A minibinder against a transglycosylase SLT domain

The binder covered a mostly helical surface of a transglycosylase SLT domain-containing protein from a candidate division Kazan bacterium, where the two ends of the target sequence lie together. All structures and binding effects described here were predicted by computation, and none was measured.

Target sequence: MQADKRLLQRIFYFAPIFYKITERFFGDEDGVMASDLTLWFLAQAIAESNLDHKAKSPAGACGLMQLMPDTFKFINRTLKLGLDDIWDAIQNATAGIGYDYWLYKRLTKYIGHLPYEFILQVVFAEYNWRLGLWSMFKDKLKEGILPINDFPDETQKYLTRIKYYYFGLILINNGQSGRNIS

Starting binder, a 66-residue design with two helices: MTKEDKELFAEFTEKVNEAIEMITQKLLDQGIDPDSPEWKKKSREYAIEWMDENSELFRKMDEALA

A model of the two together, with the target as the first chain:
Amino acid sequence: MQADKRLLQRIFYFAPIFYKITERFFGDEDGVMASDLTLWFLAQAIAESNLDHKAKSPAGACGLMQLMPDTFKFINRTLKLGLDDIWDAIQNATAGIGYDYWLYKRLTKYIGHLPYEFILQVVFAEYNWRLGLWSMFKDKLKEGILPINDFPDETQKYLTRIKYYYFGLILINNGQSGRNIS
Amino acid sequence: MTKEDKELFAEFTEKVNEAIEMITQKLLDQGIDPDSPEWKKKSREYAIEWMDENSELFRKMDEALA
């Protein structure tokens, strides 16, 4: 995350949009701060697309949060979001954060006693790699141990990229919400 | 990730935390209210300045995580 003027402009543009979406899904969630979650989801979107709503991967992932069309349809139907355009920046972010929320709520059934920052790392691993990490690694995850070395290299880099961008966002956001993360 | 990449990330996180502390102290010394819009605006300006001054560190991180 270099001091890229274009990326910084995208961050400032999307930050309030991401906050509104994050509050929509997580606003009633105990033990989390919507302002901090917003920085995590912005960091995720930077890792996915550099906040380029026109980004398309060779595998067919679309937009700000690099959703596969089948995933967009799934979460749109499952959460009854009323979306119809995966390429619209707000709709893409809504579906992406909605998917993070769906993953999060499923994981809290098993590891909801752990800090939300830990649960988010498992959410991001499932977002990038695959569902079912709870059943694959339940003994370690139950104890708050992230078995990152057992993840694919791409997923290990994905989690580290998100943390890298998150620290950059904390710096830009006056250092308030992320000071206790390291 | 290599051992070198992990060490670079640890250096990065340490330097960012130091920058946050430095910027925080600057704003407190100026008498700016932490809850004010002025704090958010000036903190951001100082952070961008720090990022520009440390662009090589960010370049190395971008490369390591490519």
């Amino acid at each position: 995350m270099q001091a890229d003027k274009r990326l910084l402009q995208r961050i400032f543009y999307f930050a309030p949009i991401f906050y509104k979406i994050t509050e929509r899904f997580f606003g009633d969630e105990d033990g989390v701060m919507a302002s901090d979650l917003t920085l995590w989801f912005l960091a995720q979107a930077i890792a996915e697309s550099n906040l380029d709503h026109k980004a398309k991967s060779p595998a067919g992932a679309c937009g700000l949060m690099q959703l596969m069309p089948d995933t967009f349809k799934f979460i749109n139907r499952t959460l009854k979001l009323g979306l119809d355009d995966i390429w619209d920046a707000i709709q893409n972010a809504t579906a992406g954060i909605g998917y993070d929320y769906w993953l999060y709520k499923r994981l809290t059934k098993y590891i909801g006693h752990l800090p939300y920052e830990f649960i988010l790392q498992v959410v991001f691993a499932e977002y990038n790699w695959r569902l079912g990490l709870w059943s694959m690694f339940k003994d370690k995850l139950k104890e708050g141990i992230l078995p990152i070395n057992d993840f694919p290299d791409e997923t290990q880099k994905y989690l580290t990229r998100i943390k890298y961008y998150y620290f950059g966002l904390i710096l830009i956001n006056n250092g308030q919400s992320g000071r206790n993360i390291s | 990730m290599t051992k070198e990449d992990k060490e670079l990330f640890a250096e990065f996180t340490e330097k960012v935390n130091e920058a946050i502390e430095m910027i925080t102290q600057k704003l407190l010394d100026q008498g700016i209210d932490p809850d004010s819009p002025e704090w958010k605006k000036k903190s951001r300006e100082y952070a961008i300045e720090w990022m520009d001054e440390n662009s090589e560190l960010f370049r190395k991180m971008d490369e390591a995580l490519a």

Each variant was built on the best design so far, called the reference, and compared with it.

With T to R at position 13 and K to R at position 40, the binder was predicted to fall far short of the reference. It adopted a different pose: R13, in the first helix, left target F167 for I148 and a hydrogen bond to T160, while R40, in the second, grazed target M33 and D36. The contacts did not reveal which substitution moved it.

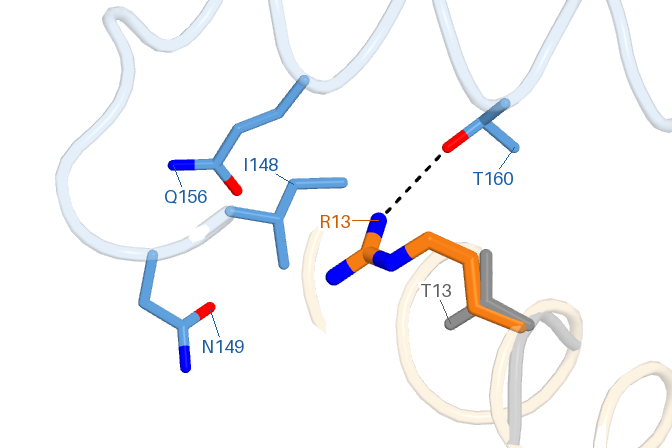
T to R at position 13 near target I148 and T160, with the old binder laid onto the new pose (old side chain gray, new orange, target residues blue). Each close-up shows one of several predicted models, with close polar atoms joined by dashes; the description keeps to bonds found in a majority of the models.

Substituting T to S at position 2, F to A at 9 and L to F at 57 brought a large predicted setback. F9 had rested against target T160, K163, Y164 and F167, whereas alanine only brushed T160. Positions 2 and 57 made no steady contact before or after, so the missing ring was the likeliest cause.

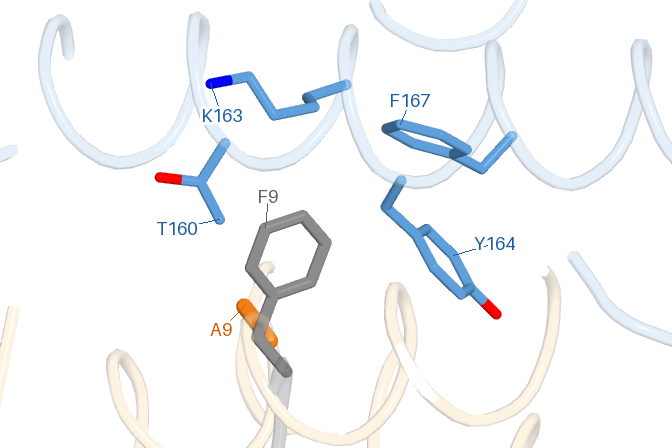
F to A at position 9, with target T160, K163, Y164 and F167.

With F to Y at position 9, D to G at 62 and L to Q at 65, the binder was expected to bind far worse. No reliable pose emerged. All three original residues had touched target Y164, and D62 had hydrogen-bonded to it and to the backbone of target M1 and Q2. Glycine has no side chain to do this, but the blame could not be apportioned.

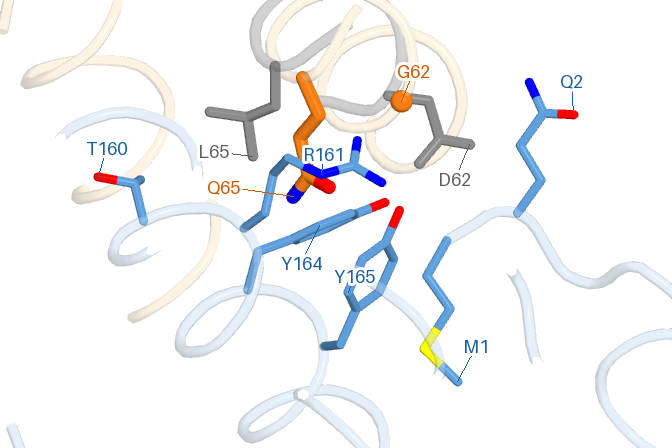
L to Q at position 65 and D to G at 62, laid onto the earlier pose beside target M1, Q2, R161 and Y164.

Changing E to L at position 11 and F to Y at 12 produced tighter predicted binding. Y12 kept the ring's packing against target Y164 and F167 and added hydrogen bonds to the backbone of Y164 and G168. Position 11 stayed out of contact, so the new hydroxyl probably accounted for the gain. This variant became the reference.

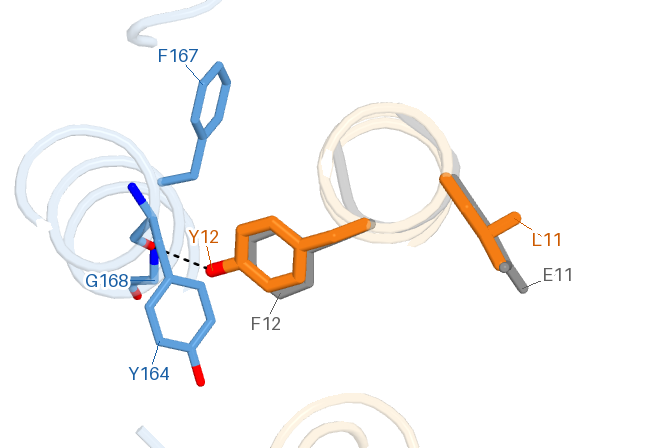
F to Y at position 12 and E to L at 11, with target Y164, F167 and G168.

The variant with T to W at position 13, V to F at 16 and F to I at 58 greatly underperformed the reference in the model. The new rings reached target Y164 and L171 as well as F167, but the pose shifted and binder F9 lost target T160 and K163. I58 kept little of the phenylalanine's contact with target M1, Q2 and Y164. Crowding in the first helix, a gap beside the second, or both could have been responsible.

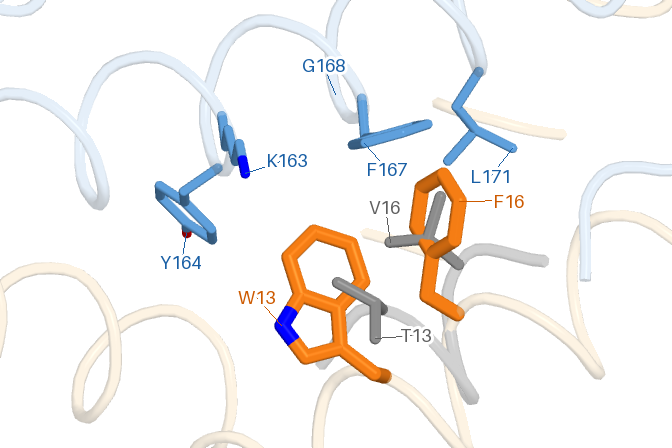
V to F at position 16 and T to W at 13, with target Y164, F167 and L171.

Substituting T to R at position 13 and N to L at 17 gave a predicted improvement. Leucine settled against target F167, which asparagine had only grazed, plausibly a better match for a nonpolar ring. R13 stayed on F167 this time, so arginine there did not necessarily displace the binder. Elsewhere, binder M1 reached target Q156, and binder K6 hydrogen-bonded to target N149. Both substitutions passed into the new reference.

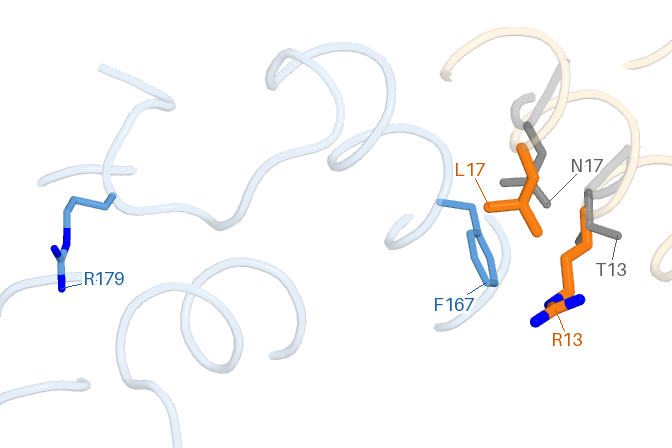
T to R at position 13 and N to L at 17, with target F167 and R179.

With Y to F at position 12, R to Y at 13 and S to Y at 43, the binder was expected to hold the target much more weakly. Position 12 lost its hydrogen bonds and its contact with target F167, position 43 lost a hydrogen bond to target N174, and binder M1 slipped from target D153, Q156 and K157. The new tyrosines reached target K163 and G175, apparently too little compensation.

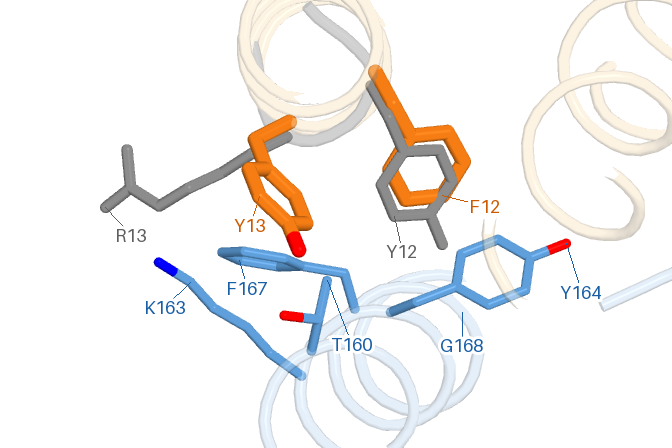
Y to F at position 12 and R to Y at 13, with target K163, Y164, F167 and G168.

Changing R to H at position 13, S to V at 43 and F to I at 58 produced much looser predicted binding. H13 still lay against target F167, but valine could not replace serine's hydrogen bond to target N174. I58 again scarcely reached target Y164, and binder Y12 lost its bond to that residue's backbone. The repeat suggested, without proving, that position 58 needed its ring.

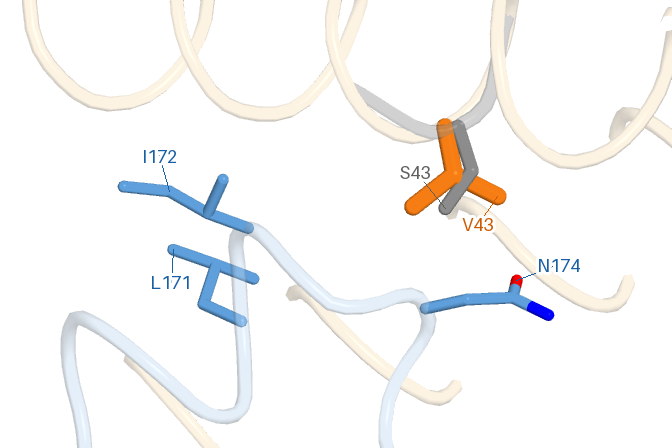
S to V at position 43, with target L171, I172 and N174.

The variant with M to L at position 61 and D to A at 62 was predicted to trail the reference by a wide margin. Its position on the target was uncertain. Both original residues had leaned on target Y164, and alanine could not supply the aspartate's hydrogen bonds to Y164 and the target M1 backbone, a plausible source of the loss.

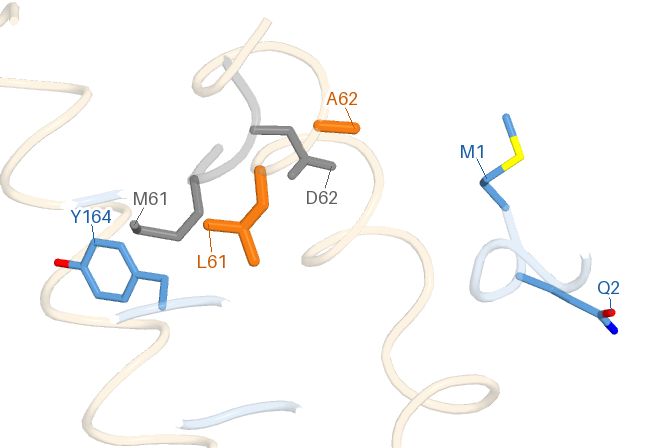
D to A at position 62 and M to L at 61, with target M1, Q2 and Y164.

Substituting Y to F at position 12, R to I at 13 and M to L at 51 was a major setback in the model. I13 stayed on target F167, but position 12 again gave up its hydrogen bonds. The shorter, branched L51 kept target L171 while losing target M1 and A3. Either loss could have mattered, as could that of the bond between binder K6 and target N149.

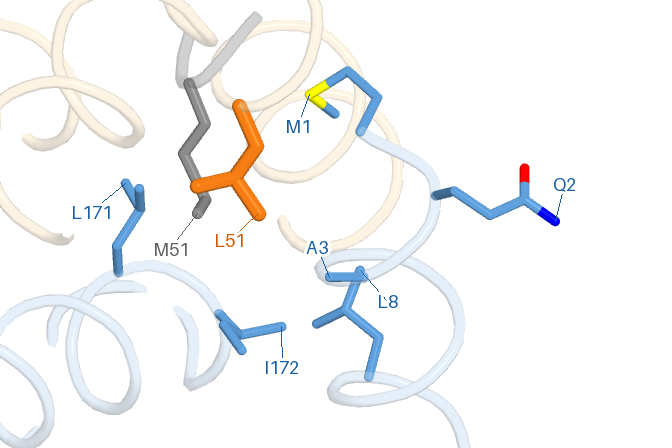
M to L at position 51, with target M1, A3 and L171.

With M to I at position 1 and A to R at 47, the binder was expected to bind far less well. It could not be placed reliably. Binder M1 had lain along target Q156, K157 and T160, and A47 against target L171 and I172. A long, charged arginine may have fitted that nonpolar spot poorly, though it was never tried alone.

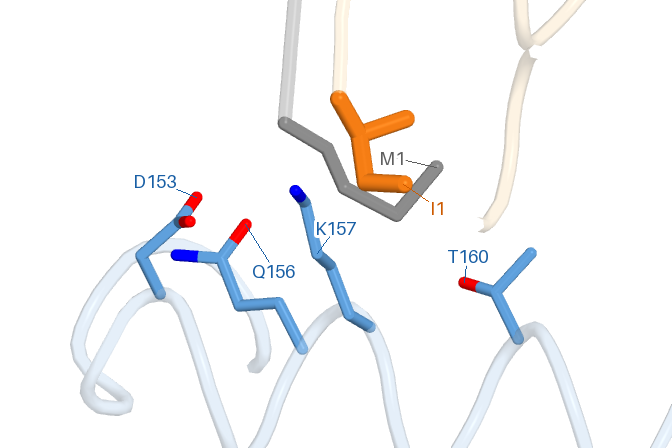
M to I at position 1, with target D153, Q156, K157 and T160.

Changing T to K at position 24, K to R at 40 and S to G at 43 produced stronger predicted binding. Position 40 gave up hydrogen bonds to the backbone of target N180 and S182, and G43 only skimmed target N174. However, the backbone of binder W39, R40 and R44 now hydrogen-bonded to N174, perhaps because glycine left room for a closer approach. K24 lightly touched target N174 and G175. All three substitutions were carried forward as the reference.

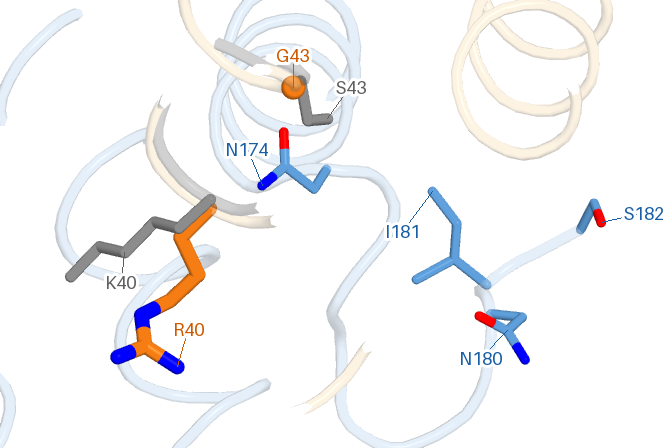
K to R at position 40 and S to G at 43, with target N174, N180 and S182.

With L to Q at position 17, R to H at 59 and D to F at 62, the binder fared far worse than the reference in the prediction. The polar Q17 left target F167, and H59 lost a faint contact with target Q2. F62 merely grazed target Y164 and Y165, without the aspartate's hydrogen bonds. Every variant lacking D62 had done badly, although always with other substitutions present.

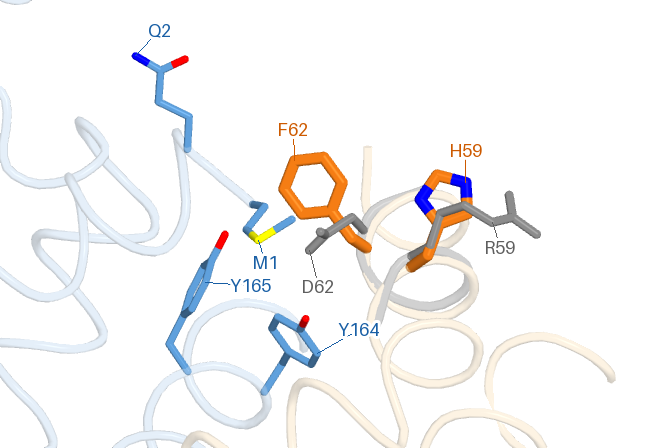
D to F at position 62 and R to H at 59, with target M1, Q2, Y164 and Y165.

Substituting M to Y at position 1 and A to Q at 64 was a predicted setback. Y1 kept the backbone hydrogen bond to target D153 and gained a bond to T160, but lost the packing against K157, which position 64 still only brushed. Flexible methionine may have followed this surface better than a rigid ring.

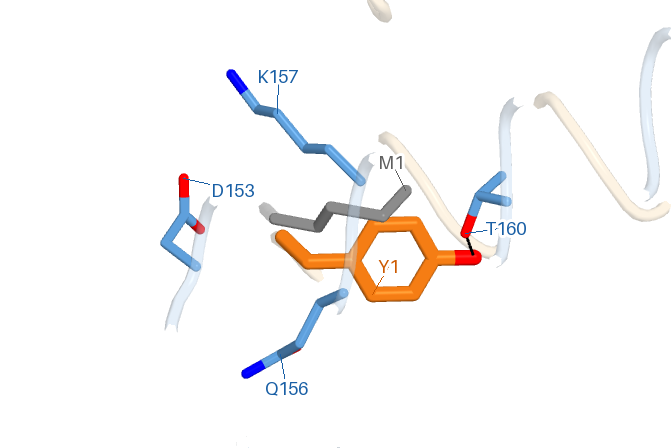
M to Y at position 1, with target D153, Q156, K157 and T160.

With I to V at position 20 and R to K at 59, the binder was expected to bind about as well as the reference, which was retained. Valine kept target L171 but lost I170 and G175, and K59 dropped the faint contact with target Q2. Those contacts apparently contributed little.

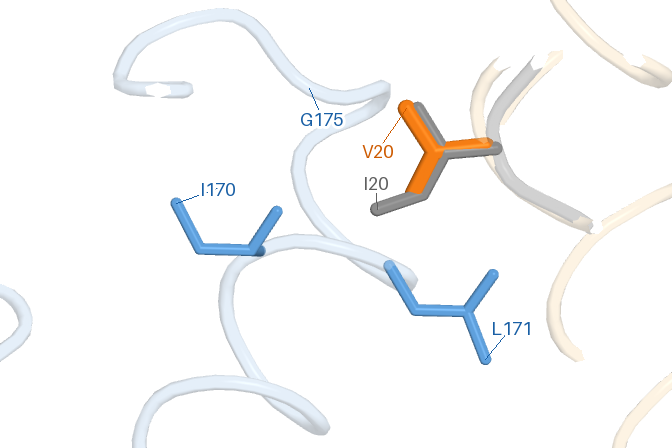
I to V at position 20, with target I170, L171 and G175.

The best design, predicted to bind far better than the start, carried L11, Y12, R13, L17, K24, R40 and G43.

Its sequence was: MTKEDKELFALYREKVLEAIEMIKQKLLDQGIDPDSPEWRKKGREYAIEWMDENSELFRKMDEALA

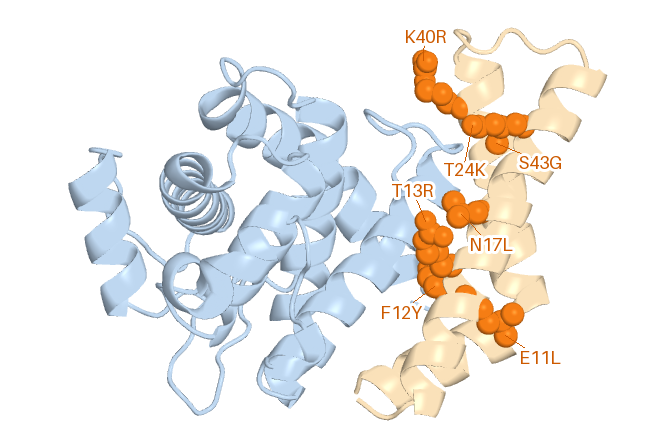
The whole final complex, with the target pale blue, the binder pale orange and side chains that differ from the start as orange spheres.

The predictions favored nonpolar cover over target Y164, F167 and L171: phenylalanine at binder positions 9 and 58, leucine at 17, small alanine at 47 and methionine at 51, with isoleucine or valine at 20. They also favored hydrogen bonds around this core, from tyrosine at 12 and aspartate at 62 to the target backbone, and from the binder backbone near glycine 43 to target N174. Methionine was preferred at position 1. Because substitutions came in groups, these preferences remained inferences, but the models argued against removing the rings at 9 and 58, the hydroxyl at 12 or the carboxylate at 62, and against adding bulk at 16 or 47.